The target is the Rid family detoxifying hydrolase from Buchnera aphidicola: MKFKQIVSEKAPEAIGPYSQGVVFKNILFTSGQIPINKKLQIIPIDIFEQTKICLQNIGFILEKSNFQINEIIKIVIYTTKLEKIDLINNSYKKFFESYQMILPARTCIGVSKLPKNVDIEIEAIALKSKKE

The starting nanobody, numbered sequentially rather than by an antibody scheme: DVQLVESGGGLVQAGGSLGLSCAASGTIIRDGYMGWYRQAPGKQREMVATSDRGGTAYYADSAKGRFTISRDNAKNTVYLQMNSLKPEDTAVYYCNYELFLRDGSDLDYWGQGTQVTVSS

Co-folded model of the target and the binder:
Amino acid sequence: MKFKQIVSEKAPEAIGPYSQGVVFKNILFTSGQIPINKKLQIIPIDIFEQTKICLQNIGFILEKSNFQINEIIKIVIYTTKLEKIDLINNSYKKFFESYQMILPARTCIGVSKLPKNVDIEIEAIALKSKKE
Amino acid sequence: DVQLVESGGGLVQAGGSLGLSCAASGTIIRDGYMGWYRQAPGKQREMVATSDRGGTAYYADSAKGRFTISRDNAKNTVYLQMNSLKPEDTAVYYCNYELFLRDGSDLDYWGQGTQVTVSS
């Protein structure tokens, strides 16, 4: 069995040797998404907005592969600013509450540095609902 | 059409207070997220405060303990009470209403902004 590469024109292009996302059977894995808004080519200064953009980029990858945001089952957050977890959680909650879903399992860890010197990077795993 | 109209800005001395308001039309604010953002000259617009649908408030570090966001759903209005103002609070303050679409993109609605100037 082979997995399929996902290429979304709305999410930032891969900046290295990886796929934005891959689908194997009914499971989607996204690459880590940094807070670049592809349309505007900007990285917000505040982590509240950076969190939003990471999650939006994940959403674009999901849409391209016909997964829905409410099908996300796992999130991993990497941040250089773990002391700002309340702001991260606020943005995160705002995003996911819009989709009326059970919140995914989550890991959030502090790291020393991220690509492009961003403050946050987020990856997701999604599981397709029953295919019938 | 959704319209947001800010008011209450002005000139105030450091240590003073201002109350901002944002009247919304074309939407019901009870159903969405409302926020206050600000933009100083030469800087990116930044989040100051948000209020979720249940009225729970969240603040940027720069605003915490000094600013209070609140809602009046009957008047379809959101407020920002700003206390202990500092010169670095000088900015245009914008009201925001945001909806996330199915693909994660958003529809943003912004007011015209109201100037807050804090003199030393």

All structures and outcomes here are model predictions, so experiments might tell a different story.

Round 1: What happens when F100T puts a small, polar threonine in the nanobody's CDR3 loop?

Prediction: The design ranks far worse than the start, which remains the baseline. F100 lies against target helix residues K52, Q56, K94, F95, S98 and Y99, and with threonine there is no reliable binding pose. The phenyl ring probably fills space between the target's aromatic rings and lysine stems that threonine cannot reach.

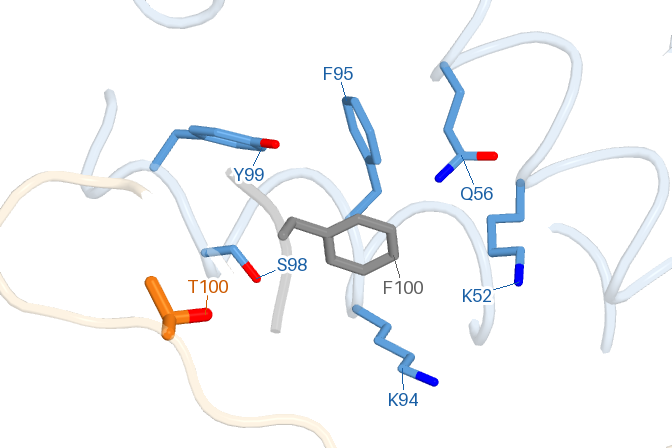
F100T is overlaid on the baseline pose, with the old side chain gray, the new one orange and target residues including K52, F95 and Y99 blue. In every panel, a dashed line is a polar contact in that particular model; the text counts only contacts that most of the models share.

Round 2: How does R102V, trading a CDR3 arginine for valine, fare?

Prediction: It brings a large predicted loss. R102 only grazes the target's Q68, I69 and Y99, yet the mutant cannot be placed with confidence. Such light contacts don't explain the result, though a branched valine might change the loop's shape.

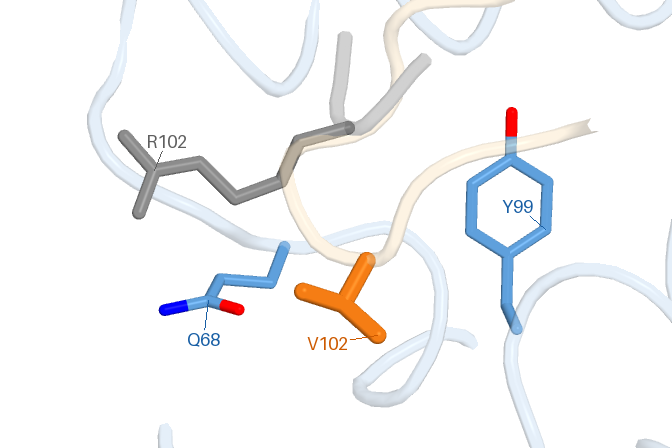
R102V is overlaid on the baseline pose beside target Q68 and Y99.

Round 3: What about L101F, which makes the neighboring leucine aromatic?

Prediction: This ranks far worse than the baseline. Both residues hydrogen-bond to target Y99 through the backbone, so the ring adds no contact, and the cause of the drop is unclear.

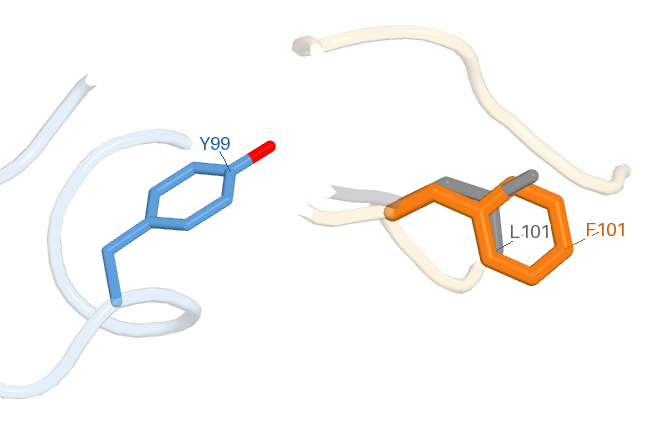
L101F is shown with target Y99.

Round 4: What does D106S do by removing a negative charge from CDR3?

Prediction: It gives a predicted gain and becomes the new baseline. D106 forms a salt bridge with target K52 and a hydrogen bond with target Q56. Serine keeps only the hydrogen bond, while the binder's E98, already paired with K52, now also packs against it. One reading is that the lysine is well served by E98, making another acid nearby unnecessary.

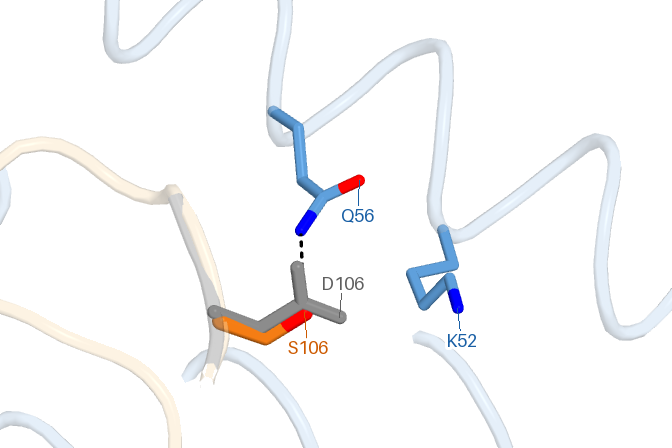
D106S is shown with target K52 and Q56.

Round 5: With D106S in place, what if D103I swaps another CDR3 acid for isoleucine?

Prediction: The result is a large predicted loss. D103 forms a salt bridge with target K10 and rests against target F60 and E63, despite sharing E63's charge. Isoleucine removes that repulsion along with the salt bridge, and no dependable pose emerges. Removing the like charge is evidently not enough.

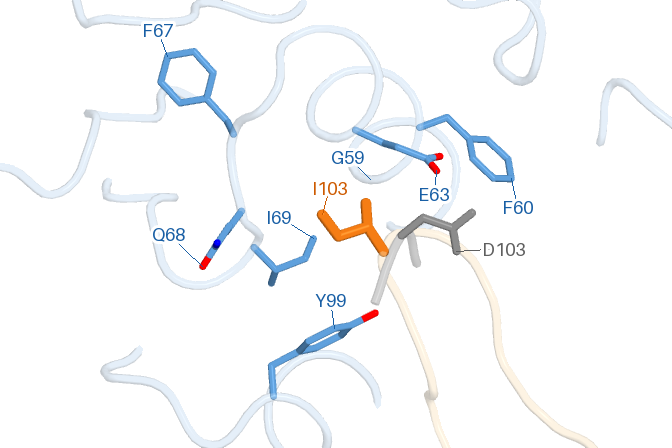
D103I appears among target residues including F60, E63 and Q68.

Round 6: How does F100M/D103F, removing one CDR3 ring and adding another, compare?

Prediction: The pair ranks far worse. M100 still touches target F95, S98 and Y99 but lets go of K52, Q56 and K94. F103 lies against target E63 and Q68, without the K10 salt bridge. New contacts elsewhere, including a salt bridge from binder D108 to target K52, don't compensate. Thinner packing at position 100 is a plausible cause, but this round cannot separate the mutations.

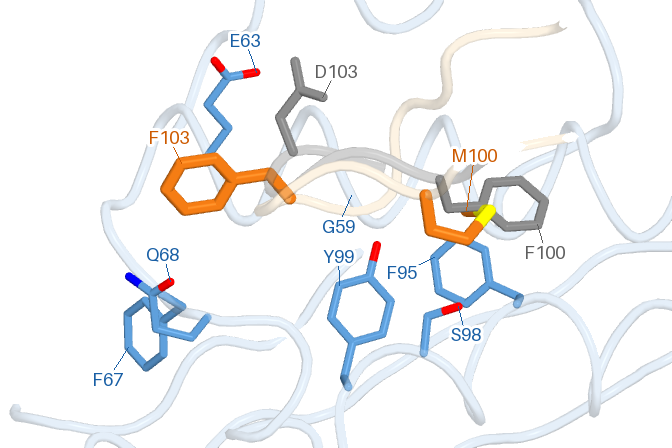
F100M/D103F is shown with target residues including E63, Q68, F95 and Y99.

Round 7: What comes of R53Q/S106L, with glutamine in CDR2 and leucine in CDR3?

Prediction: A large predicted loss follows. Binder position 53 exchanges a salt bridge with target E97 for a hydrogen bond to S98, and position 106 exchanges its hydrogen bond to target Q56 for packing on K52. Binder R102 gains contacts, but F100 slips off target S98 and Y99, and D103 loses target K10. Either mutation could be unsettling the loop.

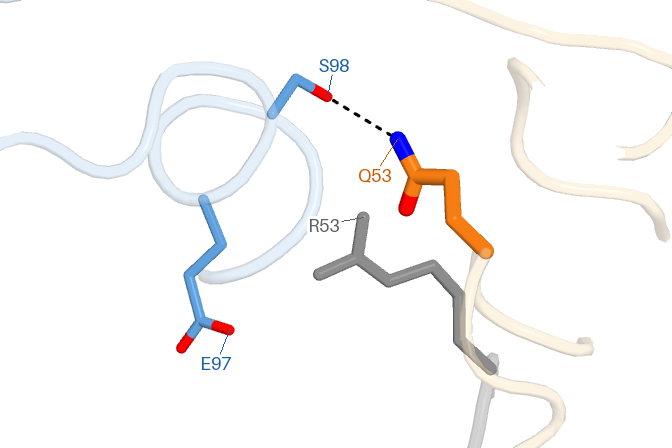
R53Q is shown beside target E97 and S98.

Round 8: And S106M alone, which puts a long, flexible methionine there?

Prediction: It ranks far worse than the baseline. Where serine hydrogen-bonds to target Q56, methionine leaves the nanobody without a trustworthy pose. Taken with the aspartate and leucine variants, this suggests that the spot suits something small, polar and neutral.

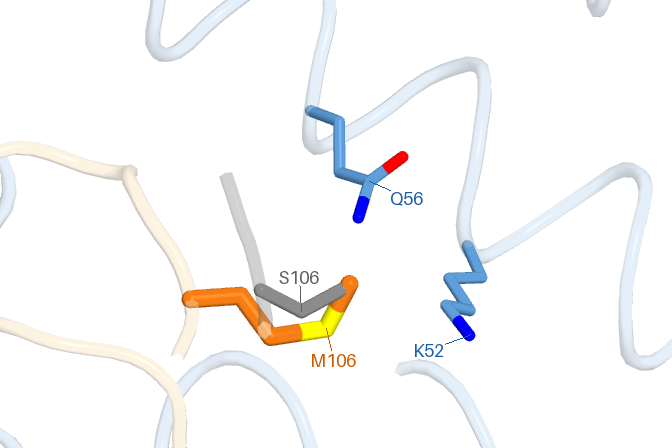
S106M is shown with target K52 and Q56.

Round 9: What happens when F100G removes a CDR3 side chain altogether?

Prediction: The predicted loss is large. Glycine has nothing to replace the ring's packing against target K52, K94, F95 and their neighbors, and the pose becomes uncertain. It may also loosen the loop, but as with threonine, missing bulk is the simplest explanation.

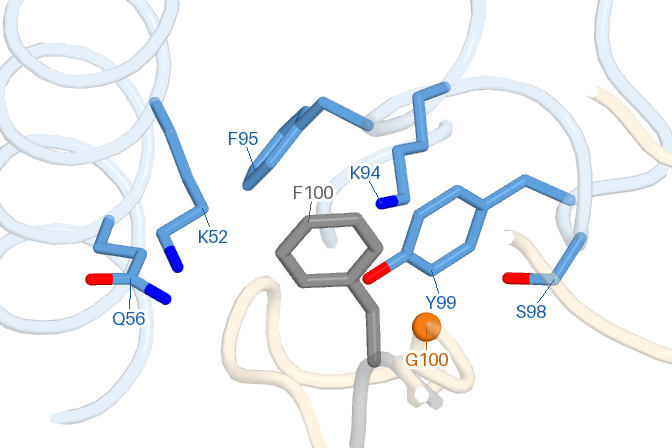
F100G appears with target residues including K52, K94, F95 and Y99.

Round 10: How does CDR3 take to larger side chains in E98Y/G104I?

Prediction: This variant ranks far worse. In the baseline, binder E98 forms salt bridges with target K52 and K94, and the G104 backbone hydrogen-bonds to target Q56. The mutant docks differently, with Y98 against target N37, K39 and L40, and I104 against target G59, F60, E63 and F95. Lost charge pairing, added bulk or both could drive the shift.

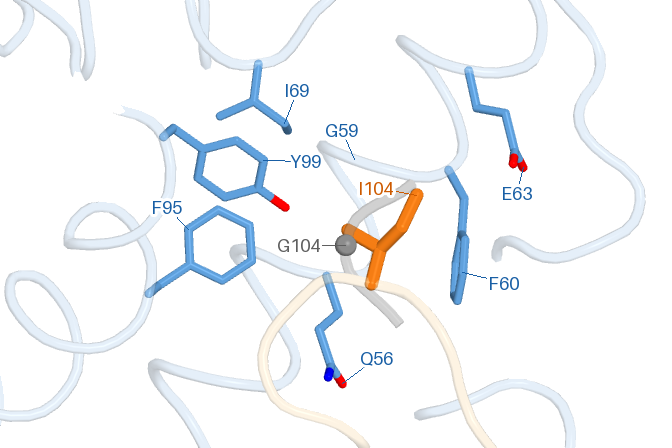
G104I is shown among target residues including G59, F60, E63 and F95.

Round 11: What does G104R, glycine to arginine, do on its own?

Prediction: It produces a large predicted loss. The arginine reaches target G59, E63, I69 and Y99 and hydrogen-bonds to the F67 backbone, while its own backbone bond moves from target Q56 to Y99. Meanwhile, binder D103 comes away from target F60 and E63. Making room for the side chain seems to cost more than its new contacts return.

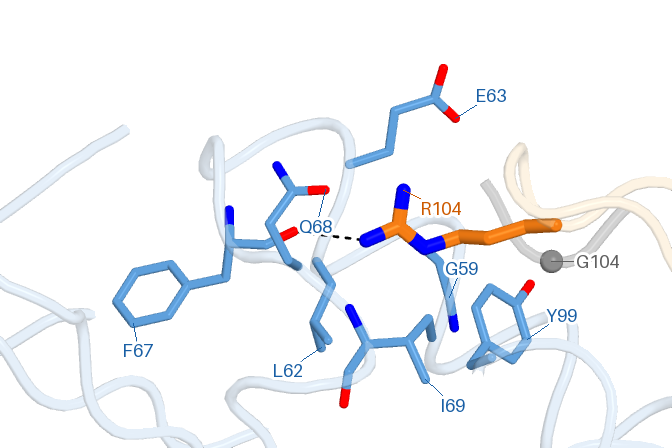
G104R appears with target residues including G59, E63, F67 and Y99.

Round 12: What about Y58H/E98Q, a smaller ring in CDR2 and a neutral amide in CDR3?

Prediction: Together they rank far worse. Binder Y58 normally rests on target D86 and N90, and E98 pairs with target K52 and K94, but the mutant has no convincing pose. Glutamine keeps glutamate's size without its charge, which hints that the salt bridges matter, though histidine may share the blame.

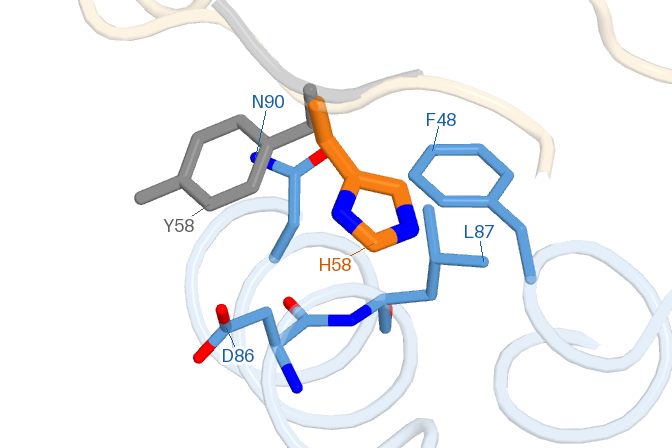
Y58H is overlaid on the baseline pose near target F48, D86, L87 and N90.

Round 13: How does a positive charge at that CDR2 position, Y58K, fare?

Prediction: It ranks worse than the baseline. Lysine keeps the contact with target N90 but loses D86, forming no salt bridge despite their opposite charges. Binder R53 also loses its bridge to target E97, and D103 its packing on target F60. A flat ring probably covers this helix surface better than a flexible chain.

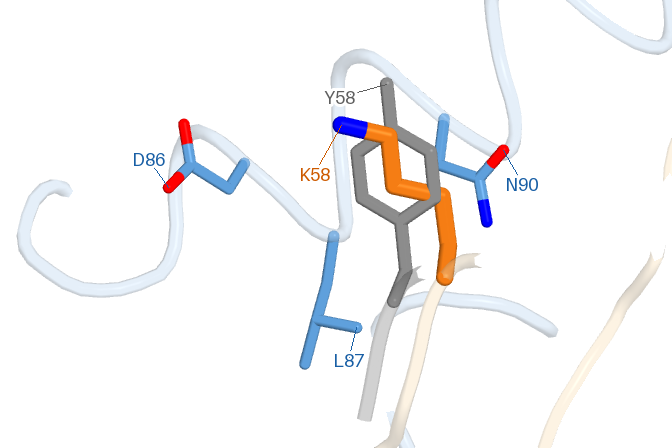
Y58K is shown with target D86, L87 and N90.

Round 14: What does L99V/D103F do, shortening one CDR3 residue and making another aromatic?

Prediction: The pair ranks better and joins D106S in the baseline. Binder position 99 makes no lasting target contact before or after. F103 gives up target K10 and F60 to lie against E63 and Q68, ending the charge repulsion with E63. Binder R102 gains a hydrogen bond to target Q68 and the G104 backbone gains one to target Y99, while S105 leaves F60. The ring may fit where isoleucine does not, and valine may help shape the loop, but neither mutation is tested alone.

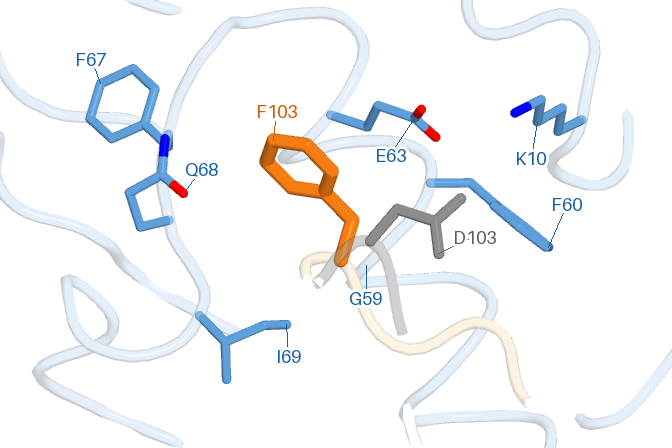
D103F appears with target residues including K10, F60, E63 and Q68.

Round 15: On this baseline, what if D52A/R53E rearranges the charges in CDR2?

Prediction: That means a large predicted loss. Binder D52 and R53 form salt bridges with target K93 and E97, respectively, a helical turn apart. The mutant finds no reliable pose, plausibly because alanine erases one pairing while glutamate turns the other into a repulsion.

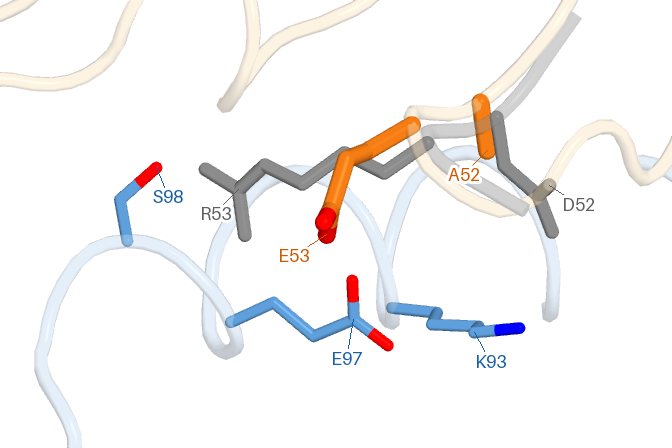
D52A/R53E is overlaid on the baseline pose with target K93, E97 and S98.

Round 16: How does an aromatic ring in place of the CDR3 glycine, G104F, compare?

Prediction: It ranks far worse. The G104 backbone now hydrogen-bonds to both Q56 and Y99 of the target, and with phenylalanine the placement becomes doubtful. As with isoleucine and arginine, bulk may stop the loop from settling closely against the helices.

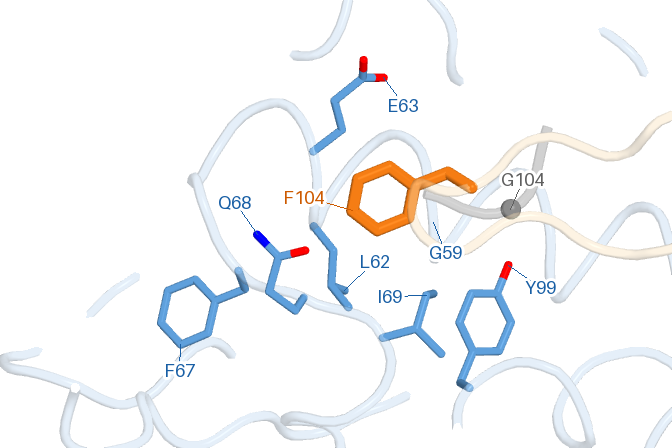
G104F is shown among target residues including G59, E63, I69 and Y99.

Round 17: What comes of two CDR3 leucines, E98L/F100L?

Prediction: They bring a large predicted loss. The salt bridges from E98 to target K52 and K94 disappear, as does F100's packing on target F95 and Y99. The nanobody adopts another pose, with L98 on target K39 and L40, and L100 on target N37 and I53. Hydrophobicity alone seems unable to replace the acid and ring together.

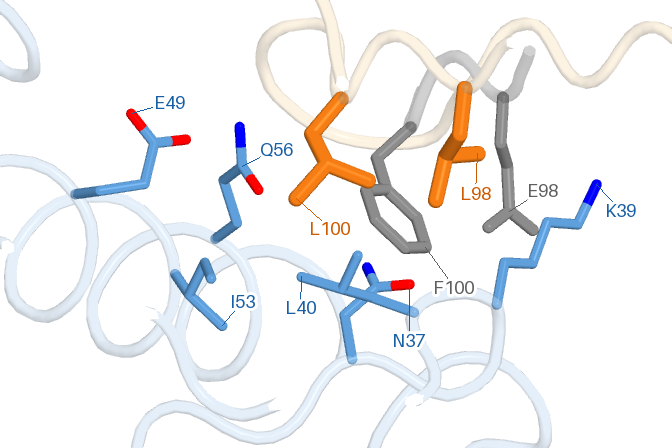
E98L/F100L is shown with the old binder overlaid on the new pose, near target residues including N37, K39, L40 and I53.

Round 18: What about Y33R/L101F, which changes CDR1 and CDR3 together?

Prediction: The combination ranks far worse. In the baseline, Y33 packs against target K94 and hydrogen-bonds to E97, while the L101 backbone bonds to target Y99. The mutant cannot be docked with confidence. Arginine might be repelled by K94, but L101F already fares badly alone, so the effect of Y33R is unresolved.

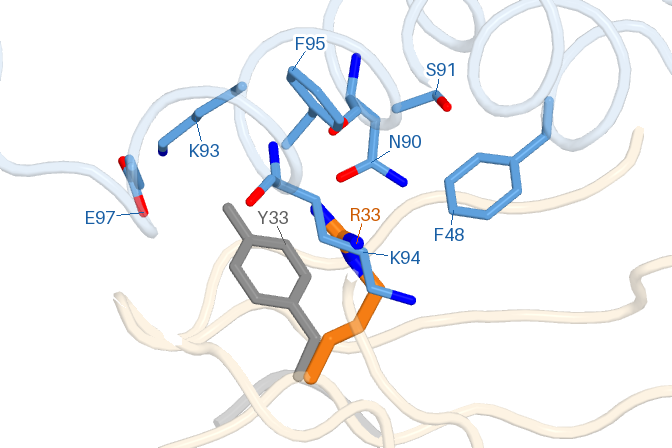
Y33R is overlaid on the baseline pose near target residues including K93, K94 and E97.

The best design overall is L99V/D103F/D106S, which ranks far better than the start and has a confidently predicted interface: DVQLVESGGGLVQAGGSLGLSCAASGTIIRDGYMGWYRQAPGKQREMVATSDRGGTAYYADSAKGRFTISRDNAKNTVYLQMNSLKPEDTAVYYCNYEVFLRFGSSLDYWGQGTQVTVSS

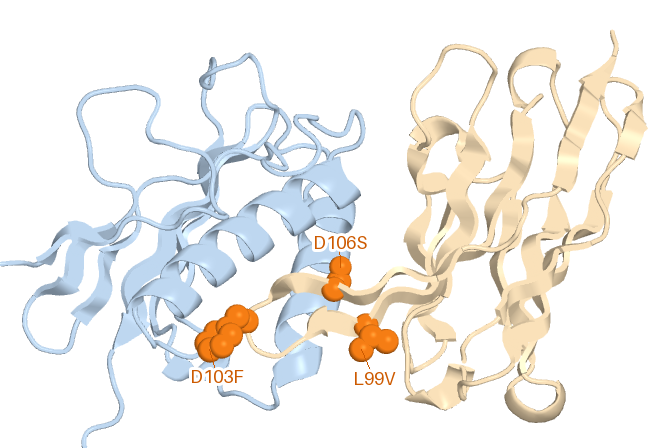
The final complex shows the target in pale blue and the binder in pale orange, with the side chains changed by L99V/D103F/D106S as orange spheres.

For this target, the predictions favor a CDR3 built around an acid at 98 to pair with target K52 and K94, a phenylalanine at 100 to pack among those lysines, F95 and Y99, and a glycine at 104 whose backbone reaches target Q56 and Y99. They prefer a small, neutral hydrogen-bonding residue at 106, and phenylalanine at 103 when it comes with valine at 99. Binder L101 and R102 look worth keeping despite their modest contacts.

Outside CDR3, they favor keeping binder D52 and R53 opposite target K93 and E97, and tyrosine at 58 against target N90. Binder Y33, Y37, Q44, M47 and T50 also support the modelled interface, though none is tested alone. The changes to avoid are shrinking position 100, adding bulk at 104, putting long hydrophobic chains at 106 and, on the evidence of paired mutations, disrupting the charges at 52, 53 and 98.